Q: The target is a regulator of ribonuclease activity B domain-containing protein from Xanthomonadaceae: MNSLEDIRALFADLREQTDWNVDGPLTWGYYFTDTSRERLKPLADHLAANGYRFVELYATEDNKRYFLHMERIERLRPETLFNRNQQMEALAAEFGVETFDGIDVEGPPG

The starting nanobody, numbered sequentially rather than by an antibody scheme, is: QVQLVESGGGLVQVGGSLRLSCVVSGSLFNVLSVGWYRQAPGKRREMVADIWLGGSTDYAGSVKGRFTISRDNAKKTSYLQMNNVKPEDTGVYYCRLGSRFSYWGQGTQVTVSS

Modelled complex:
Amino acid sequence: MNSLEDIRALFADLREQTDWNVDGPLTWGYYFTDTSRERLKPLADHLAANGYRFVELYATEDNKRYFLHMERIERLRPETLFNRNQQMEALAAEFGVETFDGIDVEGPPG
Amino acid sequence: QVQLVESGGGLVQVGGSLRLSCVVSGSLFNVLSVGWYRQAPGKRREMVADIWLGGSTDYAGSVKGRFTISRDNAKKTSYLQMNNVKPEDTGVYYCRLGSRFSYWGQGTQVTVSS
Repeated sequence: MNSLEDIRALFADLREQTDWNVDGPLTWGYYFTDTSRERLKPLADHLAANGYRFVELYATEDNKRYFLHMERIERLRPETLFNRNQQMEALAAEFGVETFDGIDVEGPPG
Repeated sequence: QVQLVESGGGLVQVGGSLRLSCVVSGSLFNVLSVGWYRQAPGKRREMVADIWLGGSTDYAGSVKGRFTISRDNAKKTSYLQMNNVKPEDTGVYYCRLGSRFSYWGQGTQVTVSS
């Protein structure tokens, strides 16, 4: 998915372009995609039981694919986010979910 | 500093093709989703297509089968290939990087003439 160098650059860009305390807690989002809502729901339940918040499970406009959006407020470093992304890819595979589609980030919870 | 620069807009005949490009400065392109939106005069800006880092896509029903979104992470560029264009495709096309915290380009005009 992302290289460690790309993630390091993300943190640098966030420091330059926001007034966030990038070294502190941020709201990190994680997206998973599958053609089956039924495969995504067990993954969502697993993540919710492990400290992630369910944000949304929504369909593409043609109703042929679904996106699961989970999030967690936490402090991450480039290295720990890199490892987190690999863990998310492995978790998707474990649950038979087609794709871990990447991340999102928002500023500190407010 | 993240900047998004759209290009490739212009005049195109009904049924023709046009390819839009969005070049993004900075490494956020390699982390975030990319989307294309459009706004016709007097209307709200609407989603046209999104592409996620893992390759999943979403298209507005009005463009599905005619438009294709893609991304080239090495060039930090997203493309919107517009085929079989219709008069209703006329508008300003904007590139978006990210979703909840997002960045926008300045837009490029597409005008479909009959």

A: Every structure and outcome here is a computed prediction, with no lab measurement behind it.

Q: Might the variant with L53V and S56T, both in the nanobody's CDR2, be expected to bind more poorly than the start?

A: No; it should bind better, and it becomes the working design. V53 keeps leucine's contact with target M1 and adds a backbone-to-backbone hydrogen bond with target D101. T56, like serine, lies against target T33 and F67 and hydrogen-bonds to D101. Both new residues are beta-branched, which may steady the loop, but this variant cannot separate their contributions.

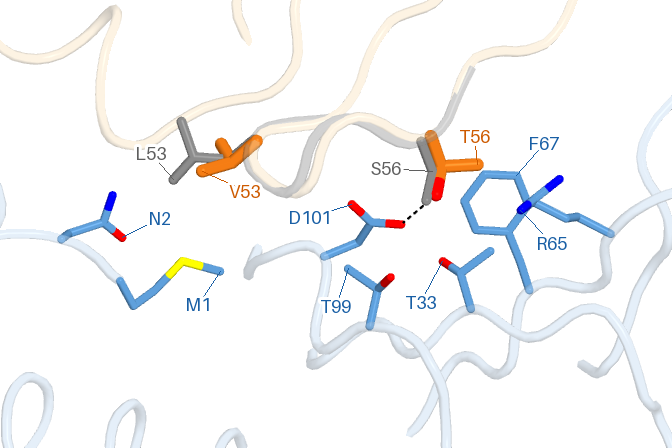
S56T and L53V near target M1, T33, F67 and D101, with old side chains gray, new ones orange and target residues blue. In every panel, a dashed line is a polar contact in that particular model; only those that persist from model to model count as bonds in the text.

Q: Sort G54W with T56V into one of three predicted bins: stronger binder, weaker binder or no change.

A: Weaker binder, by a wide margin, with no reliable placement on the target. G54 and T56 both hydrogen-bond to target D101 in the working design. Tryptophan may be too bulky for the glycine's spot, and valine lacks threonine's hydroxyl, so either could be responsible.

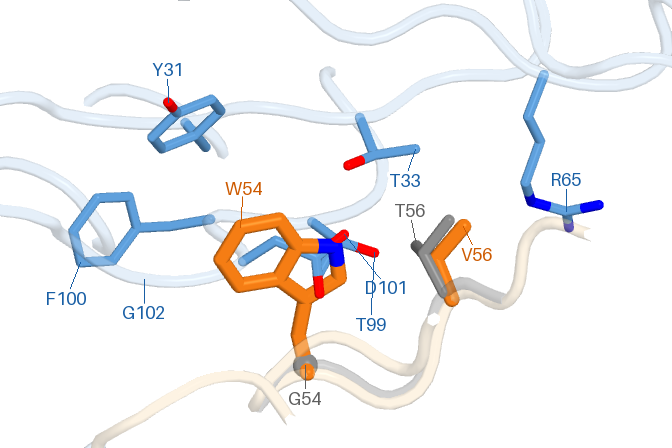
T56V and G54W overlaid on the earlier pose, near target Y31, T33 and D101.

Q: True or false: relative to the working design, W52N is predicted to favor binding.

A: False; it should strongly disfavor binding, and no trustworthy pose emerges. W52, in CDR2, rests against target Y31, F67 and D101. A small, polar asparagine probably cannot replace a broad ring beside those two aromatic residues.

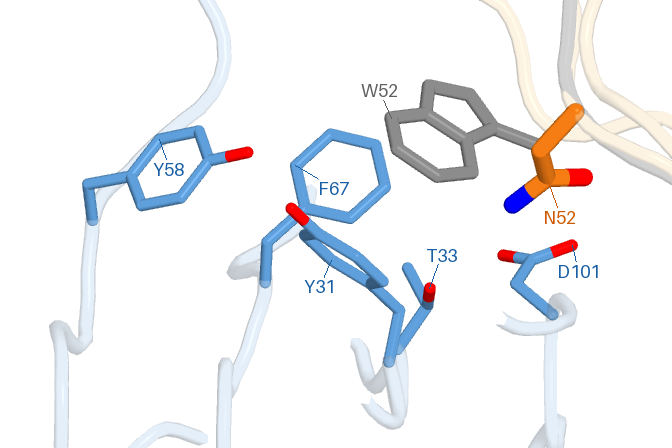
W52N overlaid on the earlier pose, near target Y31, F67 and D101.

Q: Tell me what D58F does to predicted affinity.

A: It lowers it sharply, leaving the binder's position uncertain. D58, in CDR2, touches target T60 and hydrogen-bonds to the backbone of target E61. Phenylalanine cannot make that bond, which suggests this target loop needs a polar partner.

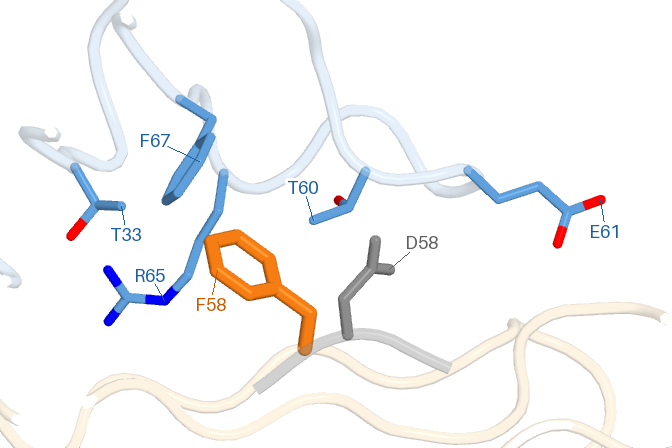
D58F near target T60, E61 and F67.

Q: Does binding get worse or better with G55S and T56S?

A: Worse, most likely. The backbone of G55 hydrogen-bonds to target D101, whereas S55 only grazes it. S56 keeps threonine's partners, but elsewhere the salt bridge from binder R100 to target D104 disappears. This pair alone does not show which edit costs more.

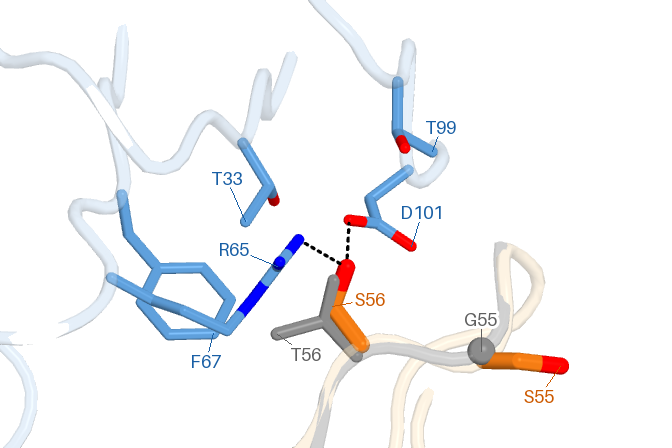
T56S and G55S near target T33, F67 and D101.

Q: Might T56S by itself be expected to bind more poorly?

A: Yes, poorer binding is expected. Serine still meets target T33, F67 and D101, and even adds a backbone hydrogen bond to D101, but binder R100 again loses its salt bridge to target D104. Threonine's methyl may improve the fit or steady CDR2. This isolates a benefit for T56 and means G55S need not explain the previous decline.

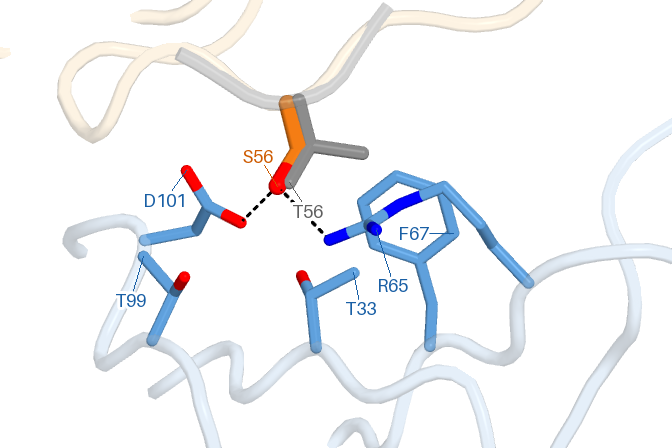
T56S near target T33, F67 and D101.

Q: Where does L32F with W52F fall in the predictions: stronger binder, weaker binder or no change?

A: Stronger binder, and both edits join the working design. In CDR1, L32 has no consistent target contact, while F32 just reaches target L10, I103 and D104. F52 keeps tryptophan's three partners, target Y31, F67 and D101, so a smaller aromatic ring appears sufficient. Binder S99 also gains a hydrogen bond to target Y31. Neither edit can take the credit alone.

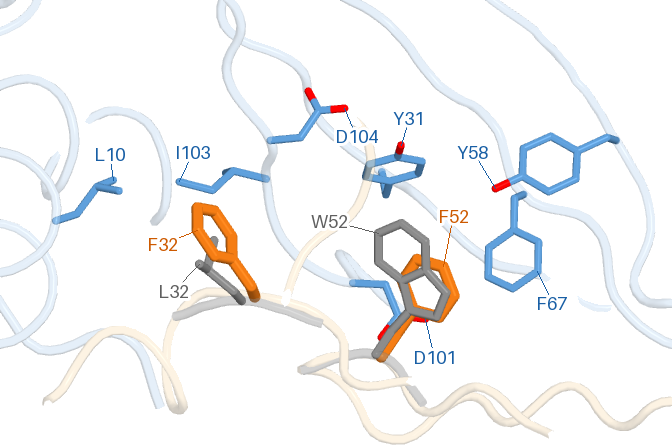
W52F and L32F near target L10, Y31, F67 and I103.

Q: True or false: N30Y with V53E should favor binding over the working design.

A: False; the pair is predicted to disfavor it. In CDR1, Y30 still touches target D6 but gives up asparagine's hydrogen bond to it, bonding through its backbone to target N2 instead. E53 loses valine's backbone bond with target D101 and brings a negative charge near that aspartate. Either change could hurt.

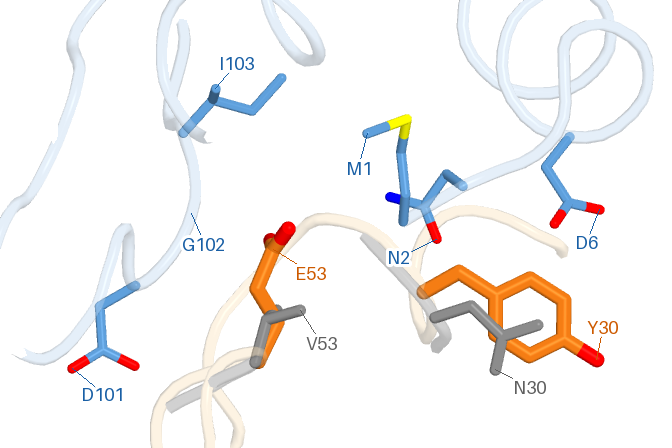
V53E and N30Y near target N2, D6 and D101.

Q: What do L28M and T56S do to predicted affinity?

A: They lower it. M28, in CDR1, keeps leucine's contacts with target L10 and D13 and extends to L14, while S56 keeps threonine's partners. T56S is already unfavorable alone, so methionine's own effect is unclear; its longer reach does not rescue the pair.

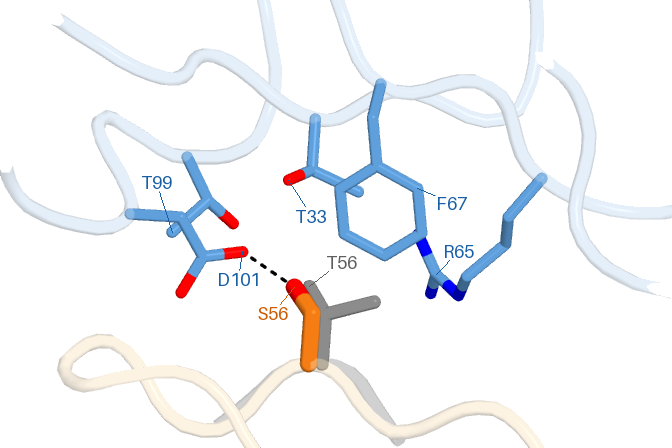
T56S near target T33, F67 and D101.

Q: Is binding likely to get worse or better with F101L?

A: Better, most likely, and the edit is carried forward. In CDR3, F101 lies against target T18 and W20. Leucine keeps W20 and trades T18 for target V105. A smaller, branched hydrophobic side chain may settle more easily between that tryptophan and valine.

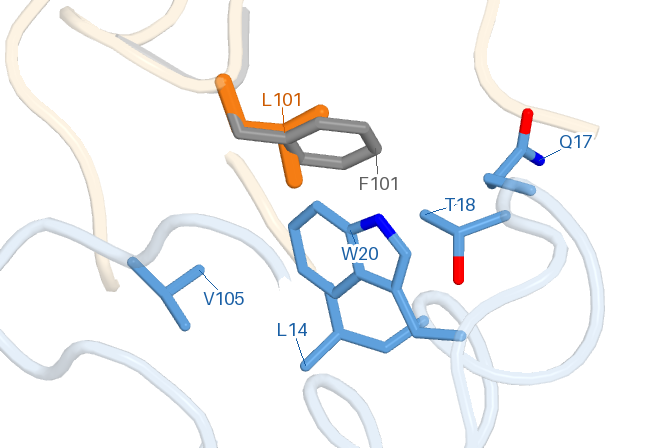
F101L near target T18, W20 and V105.

Q: Might the L28G variant be expected to bind more poorly?

A: No; it should bind better, and G28 enters the working design. Leucine's contacts with target L10 and D13 vanish, and glycine makes no lasting ones. However, binder Q1 gains a backbone hydrogen bond to target D13 and contacts with E16 and Q17. Removing the side chain may let CDR1 and the N-terminus settle differently along this target helix.

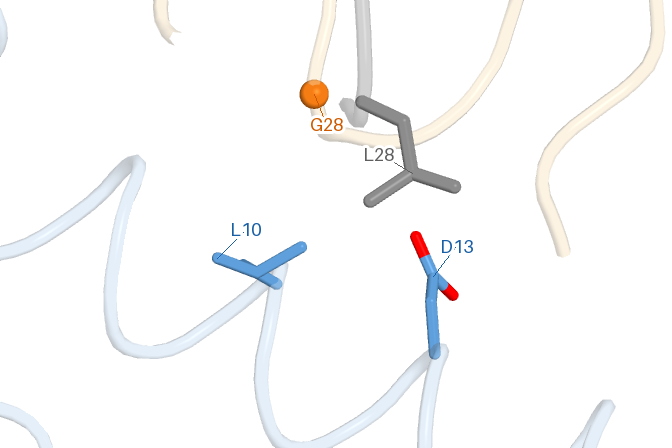
L28G near target L10 and D13.

Q: Sort S27R by its prediction: stronger binder, weaker binder or no change.

A: A much weaker binder. S27, in CDR1, nestles against target A9 and L10 and hydrogen-bonds to the A9 backbone and to D13. Arginine retains only a backbone bond to D13, and binder Q1 loses its new contacts. Despite the acidic neighbor, no salt bridge appears; a small hydroxyl seems to fit this helix better.

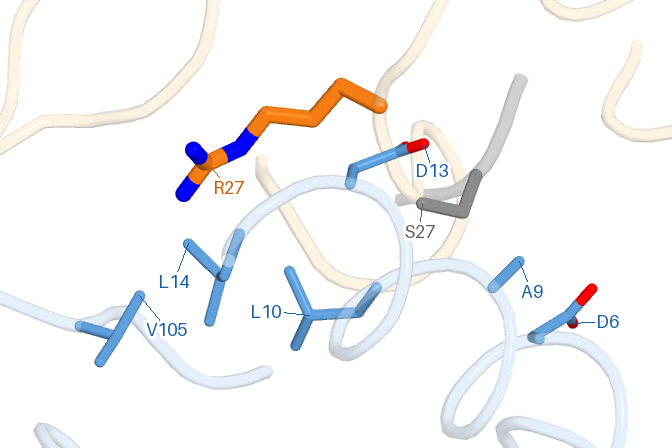
S27R near target A9, L10 and D13.

Q: True or false: the predictions have G54S favoring binding.

A: False; they disfavor it heavily. Serine hydrogen-bonds to target D101 in place of glycine's backbone bond, but two backbone pairings go: binder V53 with target D101, and binder V31 with target I103. Even a small side chain here may disturb how the loops meet the target strand.

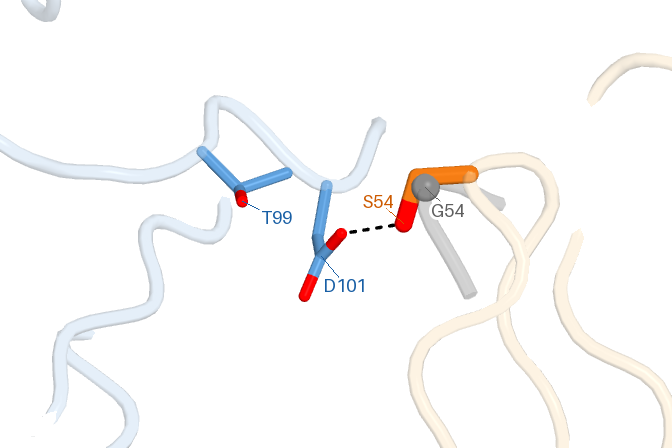
G54S near target T99 and D101.

Q: Tell me the expected effect of V31L with T56K on affinity.

A: A large drop, with no dependable pose. V31, in CDR1, touches target N2 and I103 and pairs with the I103 backbone, while T56 hydrogen-bonds to target T33 and D101. Both replacements are longer and lack beta-branching, so they may fit poorly, though the blame cannot be divided.

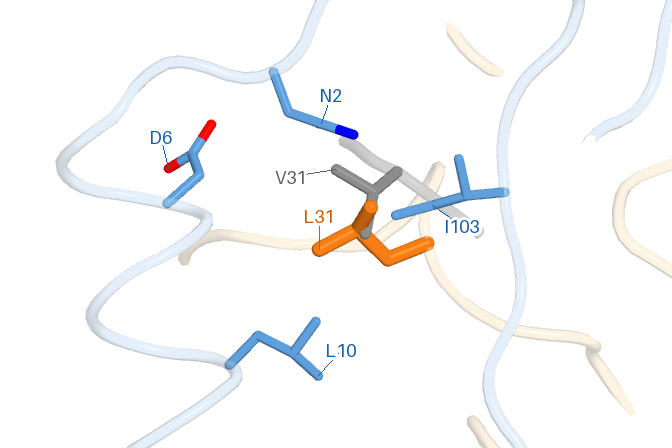
V31L near target N2, L10 and I103.

Q: Does binding get worse or better with G26S and D58K?

A: Far worse, most likely. G26, in CDR1, only brushes target D13; serine hydrogen-bonds to it, while binder Q1 loses its own bond there. K58 touches target Y58 and T60 but lacks aspartate's bond to the target E61 backbone. That loss fits the D58F result, although either edit may contribute.

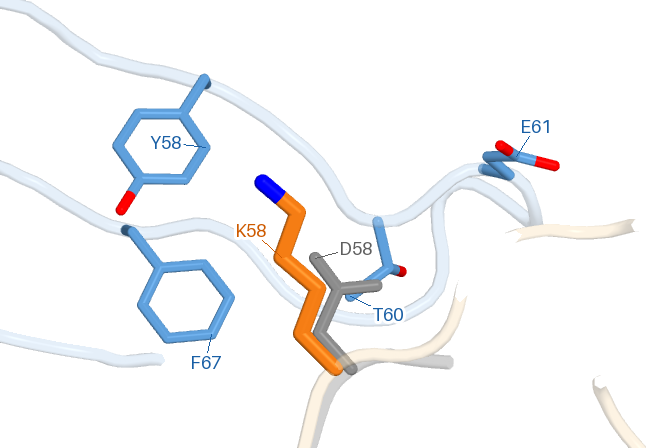
D58K near target Y58, T60 and E61.

Q: Might N30Q with T56E be expected to bind more poorly?

A: Yes, much poorer binding is expected, and the complex has no credible arrangement. N30 hydrogen-bonds to target D6, and the longer glutamine may miss that geometry. Glutamate replaces the threonine hydroxyl bonded to target D101 with a like charge. Repulsion is plausible, but this pair does not isolate it.

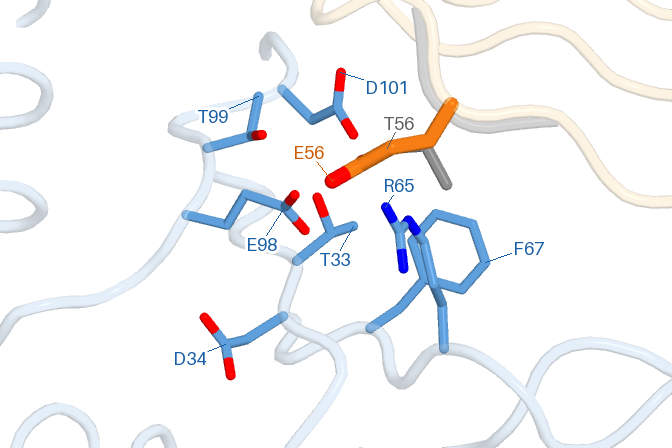
T56E overlaid on the earlier pose, near target T33, F67 and D101.

Q: Which predicted bin takes G26T: stronger binder, weaker binder or no change?

A: Weaker binder, by a long way. Threonine presses against target D13 and hydrogen-bonds to it, where glycine hardly touches. Yet binder Q1 loses its D13 bond and its packing against target E16 and Q17, though it gains a hydrogen bond to Q17. As in the G26S variant, a side chain here may displace the N-terminus.

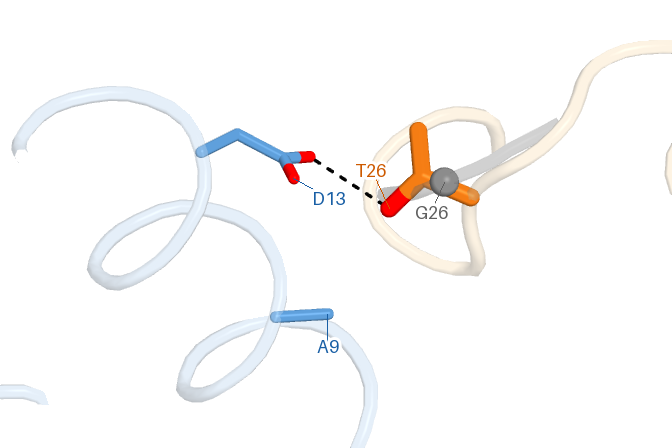
G26T near target A9 and D13.

Q: True or false: G54L is expected to favor binding relative to the working design.

A: False; it should strongly disfavor binding. The binder adopts a different pose, with L54 beside target N2, L10 and I103, and glycine's bond to target D101 is gone. Every variant with a side chain at 54 fares far worse, suggesting that the original fit needs glycine's compactness or flexibility.

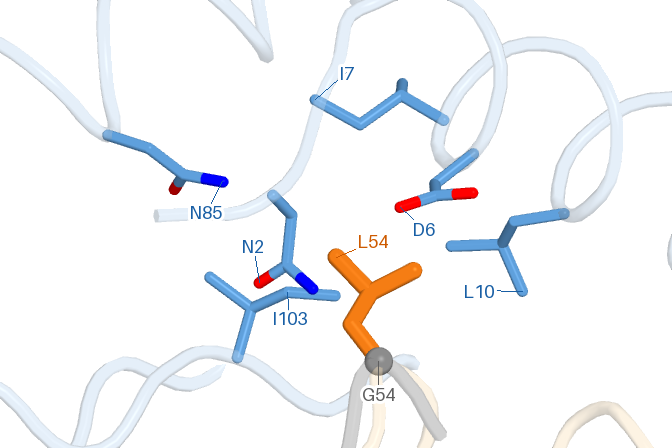
G54L near target N2, L10 and I103, with the old binder overlaid on the new pose.

Q: Which design comes out best overall?

A: The one carrying L28G, L32F, W52F, L53V, S56T and F101L. It is predicted to bind far better than the start, with a confidently modelled interface.

Its sequence is: QVQLVESGGGLVQVGGSLRLSCVVSGSGFNVFSVGWYRQAPGKRREMVADIFVGGTTDYAGSVKGRFTISRDNAKKTSYLQMNNVKPEDTGVYYCRLGSRLSYWGQGTQVTVSS

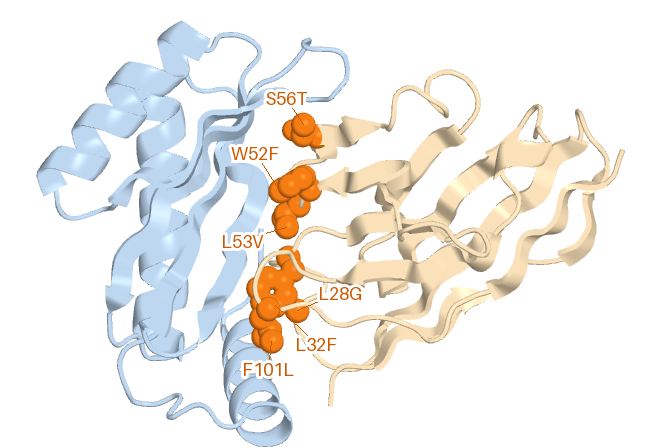
The whole final complex, with the target pale blue, the binder pale orange and side chains that differ from the start as orange spheres.

Q: What does this target want from a binder?

A: The predictions favor a close fit along the target strand from D101 to V105, with backbone hydrogen bonds from binder V31, V53, G54 and L101. In CDR2, they favor an aromatic ring at 52 against target Y31 and F67, glycine at 54, threonine at 56 between target T33 and D101, and aspartate at 58 for the target E61 backbone.

Hydrophobic binder residues F32 and L101 cover target L10, I103, V105 and W20. Binder S99 hydrogen-bonds to target Y31 and D104, and binder R100 and K64 form salt bridges with target E71 and D62, though no variant tests those three positions. Along the target helix, the favored arrangement has binder glycines at 26 and 28, serine at 27 beside target D13, and asparagine at 30 beside target D6.

The predictions argue against side chains at 26 or 54, arginine at 27, losing the ring at 52, replacing D58 and trimming T56 to serine. Charges at 53 or 56 are also suspect, though they appear only alongside other edits. An added contact is no guarantee of better predicted binding when neighboring contacts are lost with it.